# Tuning a nanobody against a chitinase

Target, an actinomycete chitinase (possibly a single domain): ADALAAAYGKVVDAYRLTKVDFDVEGGALPNTAANTRRAQAIAKLQRQHPGLDVSFTLPVMPEGLTQDGVTLLSDAKANGVKVDTVNVMAMDYGPAYSGDMGTCAEQAATATQAQVKSVFGLSDSAAWKAVAVTPVIGVNDVATEVFKVEDATRLVAFAKSKGLAWLSMWSAARDRQCPGGAKGSADATCSSIVQGDAAFSKAFDTLE

Starting nanobody: EVQLVESGGGLVQAGGSLRLSCVASGIKVSDAYLAWYRQPPGNERDWVATIGITLIKDADSVKGRFTVSRDNAKNTLYLQMNSLEPEDTATYYCWDHFYKIWGQGTLVTVSS

Folding the sequences together gives this model.
């Protein structure tokens, strides 16, 4: 834990960071020993850097965080981490979830808010302010998952209404129409849907 | 290490039933998002059914005939397959959504 805290501290000091995010997914998520070690290092880092905001980026389903995700947050609390934001990856739900991606994002945020409220003992309002949402814009890796520009507009309205911490997208590099127009598969450099340049960024910018 | 091991495949006559098992280690099936997929000979893997925390959903092609379930005490995922058709012939795979892990598969052959 001490070596890990020192490594984190070097990065925070080198870049004068006021916020750090820890993205935990896949096989890393259920690794309780590693998660506890990380939490202990973060707690030490926060004592050394008062006011440092800490967020976790975690996978989510429309019904909320997995139990491993909830356990990770509970463990972080038990080890003295001040968790400022839980950012959920509102993406990659698989074929069982073939519905509207905008609705799925709202459901995921709502379910995560309830989980965050319970884990950290927050008010409804404070729990909303602790939730952030990150969709994959356009066609996702699961080809039936398409996050449209109108979904972004709706998500922004939802975020304003609830007082979410923030919104982000995967990714700005994809926020444009592909050469040749719409297509049925994800692309690293475009959204694979019909859209104007930076349409998602323009929509998300209205949240401020 | 997370592992998924399928069993229960075999030869069965059309109209018959078969129950597949997927024993998990390194995860708790009670907390997992698990699915069955199948790969017909010469084709790509097709989704069959998913069981999550509260969600159970089947592909339309198997609706009403296949039932996914789990036994938390045995840490095992099941697929009950009824009213089998020759088109159900495939290698059946267990899949963990979050770990992105496949089992090795179990072959089901449905004879006419």

The site consists mostly of target loops, spanning Gly26 to Pro30, Pro59 to Thr66 and Asp92 to Ser98, with Gln67 and Asp68 on a helix. Numbering is sequential along each chain and follows no antibody scheme. Every structure and outcome here is computed by a predictive model, not measured. Each mutant is compared with the parent, the best design so far.

## The CDRs around the target's Met61

Problem: Rate Y33W with F98T as positive, negative or null for predicted affinity.

Solution: Positive, most likely, and this mutant becomes the parent. In CDR1, Tyr33 packed against the target's Met61 and hydrogen-bonded to Glu63. The larger Trp33 keeps both, lies against the target's Glu63, Thr66 and Tyr97, and hydrogen-bonds to that tyrosine. In CDR3, Phe98 covered the target's Pro59, Met61 and Thr66, whereas Thr98 only grazes Gly26 and Thr66. The small residue may make room for the large one, but their contributions cannot be separated.

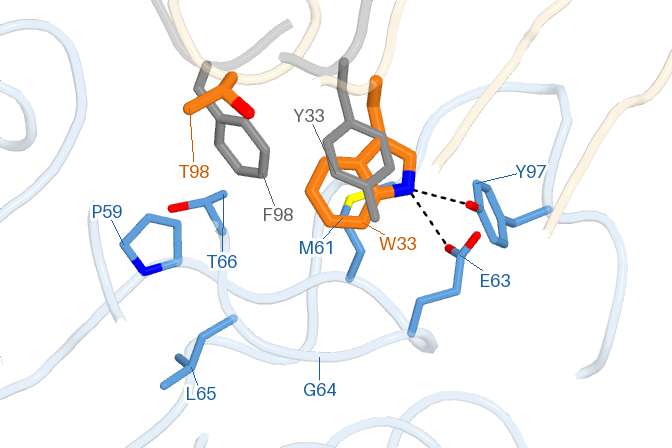
Y33W and F98T near the target's Met61, Glu63, Thr66 and Tyr97, with old side chains gray, new ones orange and target residues blue. In every panel, a dashed line is a polar contact in that particular model; the text counts only contacts that most of the models share.

Problem: Identify the impact of T98K with Y99F on predicted binding strength.

Solution: It decreases sharply, and the model cannot place the binder reliably. Phe99 lacks the hydroxyl with which Tyr99, resting on the target's Gly26 and Pro30, could hydrogen-bond to Asp68. Lys98 puts a long, charged chain where a short one sat. Either could be responsible.

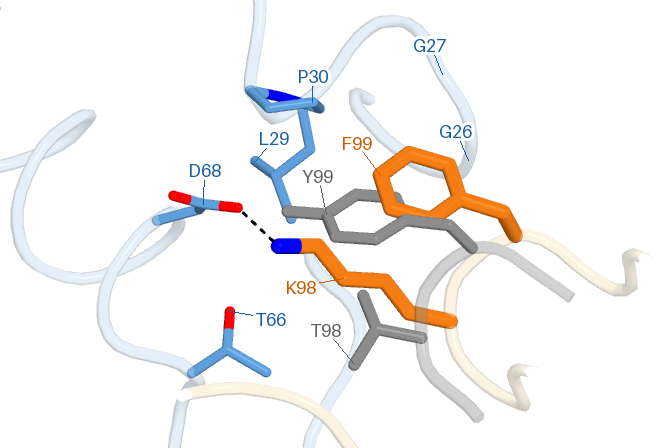
T98K and Y99F near the target's Gly26, Pro30, Thr66 and Asp68.

Problem: In which direction do I53G and L55F, both in CDR2, push predicted binding?

Solution: Steeply downward, with no dependable pose. Ile53 only brushed the target's Glu63, while Leu55 lay against Ala96 and Tyr97. Glycine may loosen the loop, or phenylalanine may fit poorly.

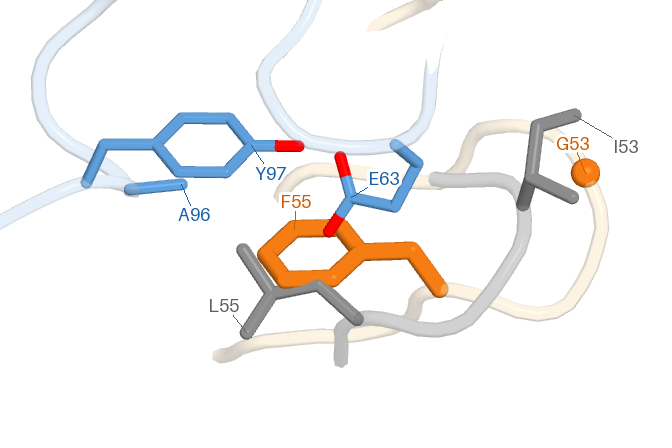
I53G and L55F near the target's Glu63, Ala96 and Tyr97.

Problem: What happens to predicted affinity when T50L enters CDR2?

Solution: It falls heavily, and the binding position becomes uncertain. Thr50 rested on the target's Ala96, and the bulkier leucine may be hard to accommodate among this parent's side chains.

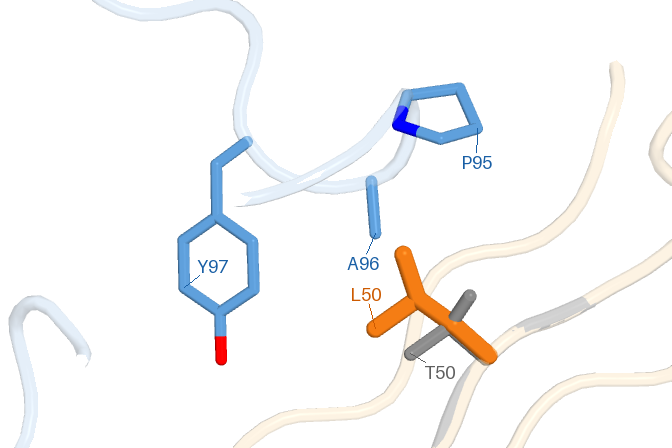
T50L laid onto the parent's pose, beside the target's Pro95, Ala96 and Tyr97.

## The edge near the target's Pro30 and Gln67

Problem: Rate Y99I as positive, negative or null for predicted affinity.

Solution: Positive, most likely, and it is carried forward. Ile99 keeps the tyrosine's contacts with the target's Gly26 and Pro30 but gives up the hydrogen bond to Asp68. The binder's Thr98 now meets the target's Met61, while Trp33 loses its bond to Glu63. A compact hydrophobic group seems to suit this glycine and proline surface, enough to offset the lost bonds.

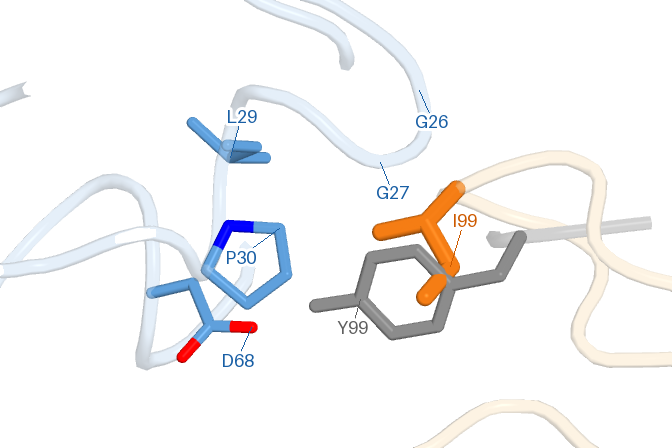
Y99I near the target's Gly26, Pro30 and Asp68.

Problem: Identify the impact of D31T with I99T on predicted binding strength.

Solution: It decreases greatly. In CDR1, Thr31 touches the target's Gln67 as aspartate did, and Thr99 adds Gly27 to its target neighbors. However, the binder's Thr54 loses a hydrogen bond to the target's Glu63, and Thr98 leaves Met61. The pair may shift how the binder sits.

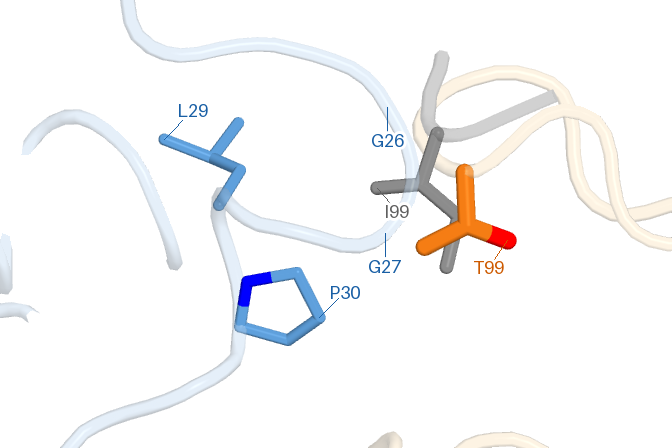
I99T near the target's Gly26, Gly27, Leu29 and Pro30.

## CDR2 and CDR1 along the target's Glu63, Gln67 and Tyr97

Problem: In which direction does T50L push predicted binding now that the parent carries Ile99?

Solution: Far downward. Leu50 retains the contact with the target's Ala96 and also reaches Tyr97, so the contacts do not explain the loss.

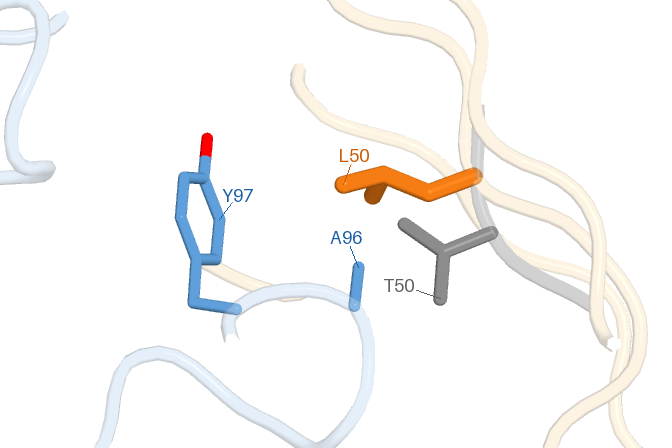
T50L beside the target's Ala96 and Tyr97.

Problem: What happens to predicted affinity when T54K and L55Y are introduced?

Solution: It drops sharply, leaving no trustworthy pose. The binder's Thr54 hydrogen-bonded to the target's Glu63, and Leu55 leaned on Tyr97. Lysine could in principle pair with glutamate, but both replacements may be too large here.

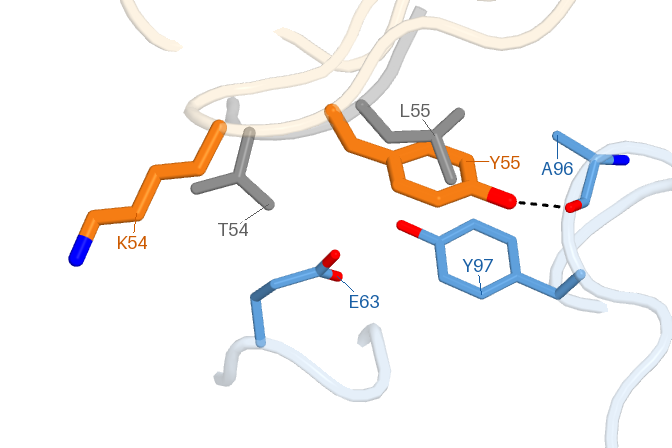
T54K and L55Y near the target's Glu63, Ala96 and Tyr97.

Problem: Rate L55N as positive, negative or null for predicted affinity.

Solution: Strongly negative, most likely. Asn55 trades leucine's contact with the target's Tyr97 for a hydrogen bond to Glu63. Meanwhile, the binder's Thr54 loses its own bond to that glutamate, and Trp33 no longer packs against the tyrosine. Leucine probably helps hold this hydrophobic cluster together.

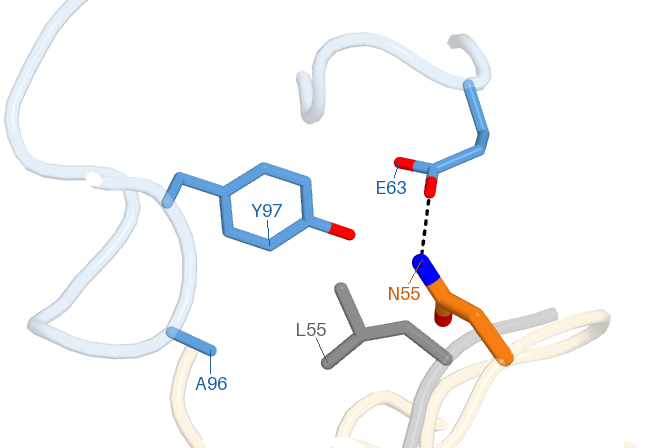
L55N near the target's Glu63, Ala96 and Tyr97.

Problem: Identify the impact of D31H on predicted binding strength.

Solution: It decreases. His31 still touches the target's Gln67, but the binder's Thr98 slips off Met61. Exchanging a small acid for a ring may disturb the fit indirectly.

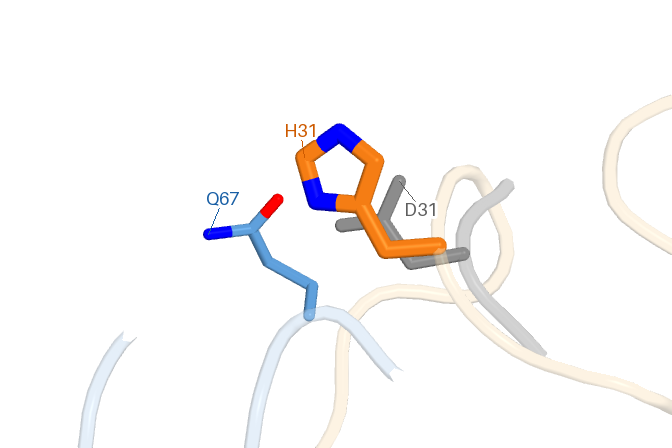
D31H beside the target's Gln67.

Problem: In which direction do L55D and K57M push predicted binding?

Solution: Strongly downward, and the model finds no convincing arrangement. Asp55 replaces the leucine on the target's Tyr97 with a negative charge that Glu63 might repel. Met57 removes the positive charge of a CDR2 lysine that lay along the target's Ala96. Either may contribute.

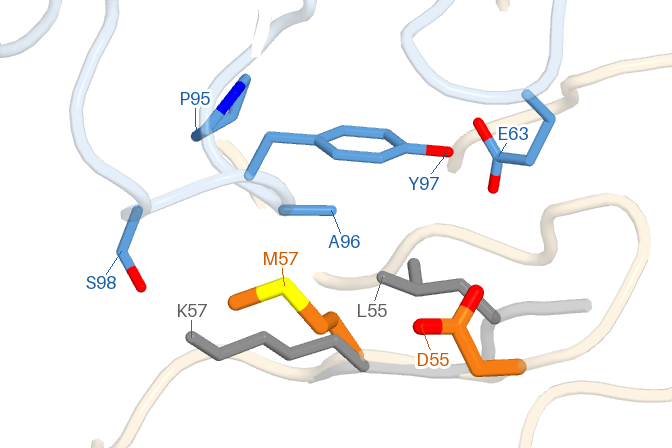
L55D and K57M laid onto the parent's pose, near the target's Glu63, Ala96 and Tyr97.

Problem: What happens to predicted affinity when W33M is introduced?

Solution: It falls a long way. Met33 touches the target's Met61 and Tyr97 but loses tryptophan's contacts with Glu63 and Thr66 and its hydrogen bond to Tyr97. The binder's Thr54 also loses its bond to Glu63, and Thr98 its contact with Met61. A flexible chain seems a poor substitute for a broad, rigid ring.

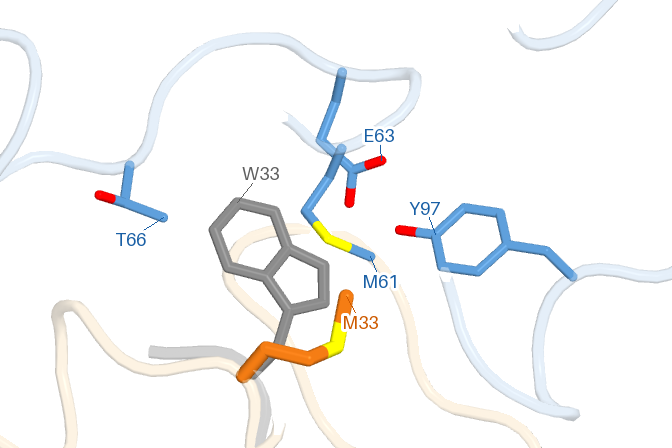
W33M among the target's Met61, Glu63, Thr66 and Tyr97.

Problem: Rate W33H as positive, negative or null for predicted affinity.

Solution: Negative, most likely. Of tryptophan's target partners, His33 keeps only Met61, although the binder's Leu55 gains Ala96. The smaller ring apparently cannot span the patch.

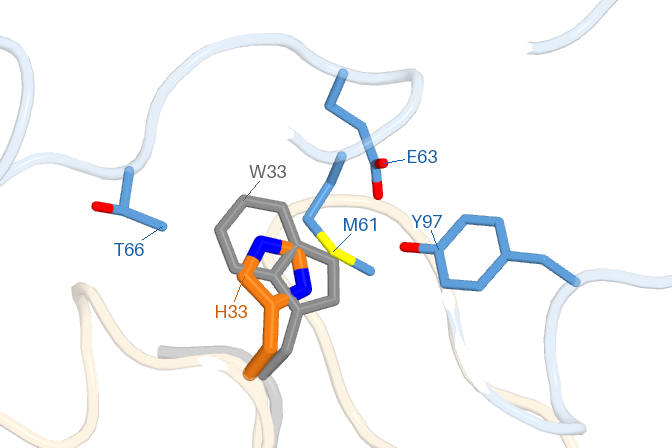
W33H among the target's Met61, Glu63, Thr66 and Tyr97.

## CDR2 and CDR3 along the target's Asp92 to Ser98 loop

Problem: Identify the impact of L55I with K57R on predicted binding strength.

Solution: It decreases. Ile55 still meets the target's Tyr97, Arg57 still meets Ala96, and the binder's Thr54 now packs against Glu63. These contacts offer no clear reason for the decline.

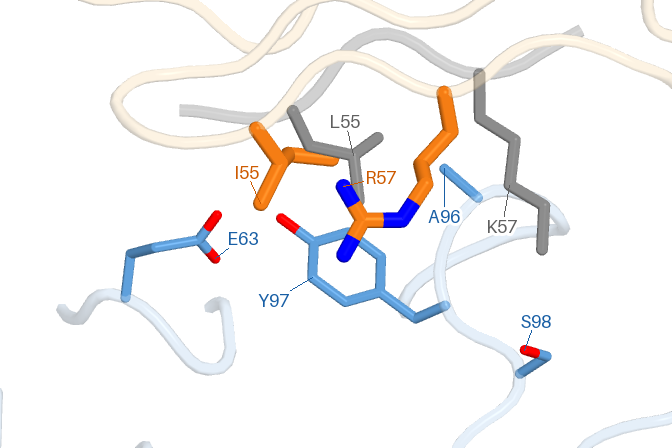
L55I and K57R near the target's Glu63, Ala96 and Tyr97.

Problem: In which direction do L55K and H97Y push predicted binding?

Solution: Sharply downward, with the pose unresolved. In CDR3, His97 nestled against the target's Met61 and Tyr93 and hydrogen-bonded to the backbone of Asp92, Tyr93 and Gly94. Tyrosine may be too long for that space, while Lys55 puts a charge where leucine met the target's Tyr97.

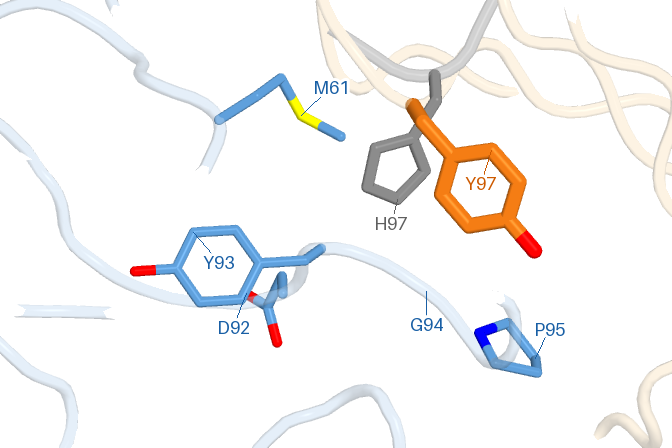
H97Y near the target's Met61, Asp92, Tyr93 and Gly94.

Problem: What happens to predicted affinity when T50L and H97N are introduced?

Solution: It rises, and both mutations are kept. Leu50 adds the target's Tyr97 to threonine's contact with Ala96. The smaller Asn97 gives up histidine's packing and retains only the backbone bond to the target's Tyr93. Elsewhere, the binder's Ile27 reaches the target's Pro30, Leu55 reaches Ala96, and Lys57 hydrogen-bonds to the Ala96 backbone. T50L alone is unfavorable in the same parent, so Asn97 may let the binder settle in a way that accommodates leucine. H97N is untested alone, so whether Leu50 helps remains unknown.

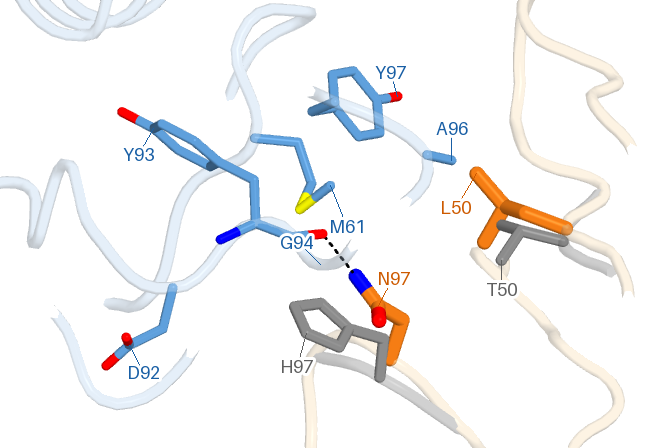
T50L and H97N near the target's Met61, Tyr93, Ala96 and Tyr97.

## What this target wants

The best design carries Y33W, T50L, H97N, F98T and Y99I. It has a confidently modelled interface and is predicted to bind far better than the starting nanobody.

Final nanobody: EVQLVESGGGLVQAGGSLRLSCVASGIKVSDAWLAWYRQPPGNERDWVALIGITLIKDADSVKGRFTVSRDNAKNTLYLQMNSLEPEDTATYYCWDNTIKIWGQGTLVTVSS

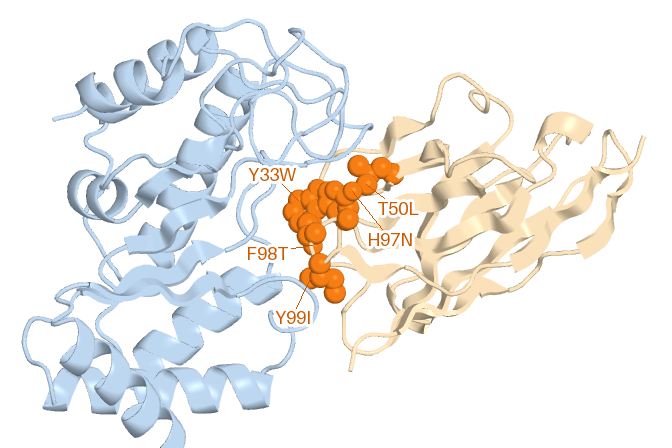
The whole final complex, with the target pale blue, the binder pale orange and side chains that differ from the start as orange spheres.

The predictions favor tryptophan at binder position 33, spanning the target's Met61, Glu63, Thr66 and Tyr97, with a small Thr98 also on Met61 and Thr66. They favor hydrophobic cover for the target's Pro95 to Tyr97 stretch, from Leu55 and the framework's Trp47, and a compact Ile99 against the target's Gly26, Leu29 and Pro30.

Polar contacts in the favored design run from the binder's Thr54 to the target's Glu63, and from Lys57, Asn97 and Lys100 to the backbone of the target's Ala96, Tyr93 and Asp92, respectively. Aspartate remains preferred at binder position 31, beside the target's Gln67.

The predictions argue against shrinking Trp33, replacing Leu55 (especially with a polar residue) and introducing Leu50 without Asn97. They also warn against choosing a mutation for an added contact alone, since the neighboring contacts may shift with it.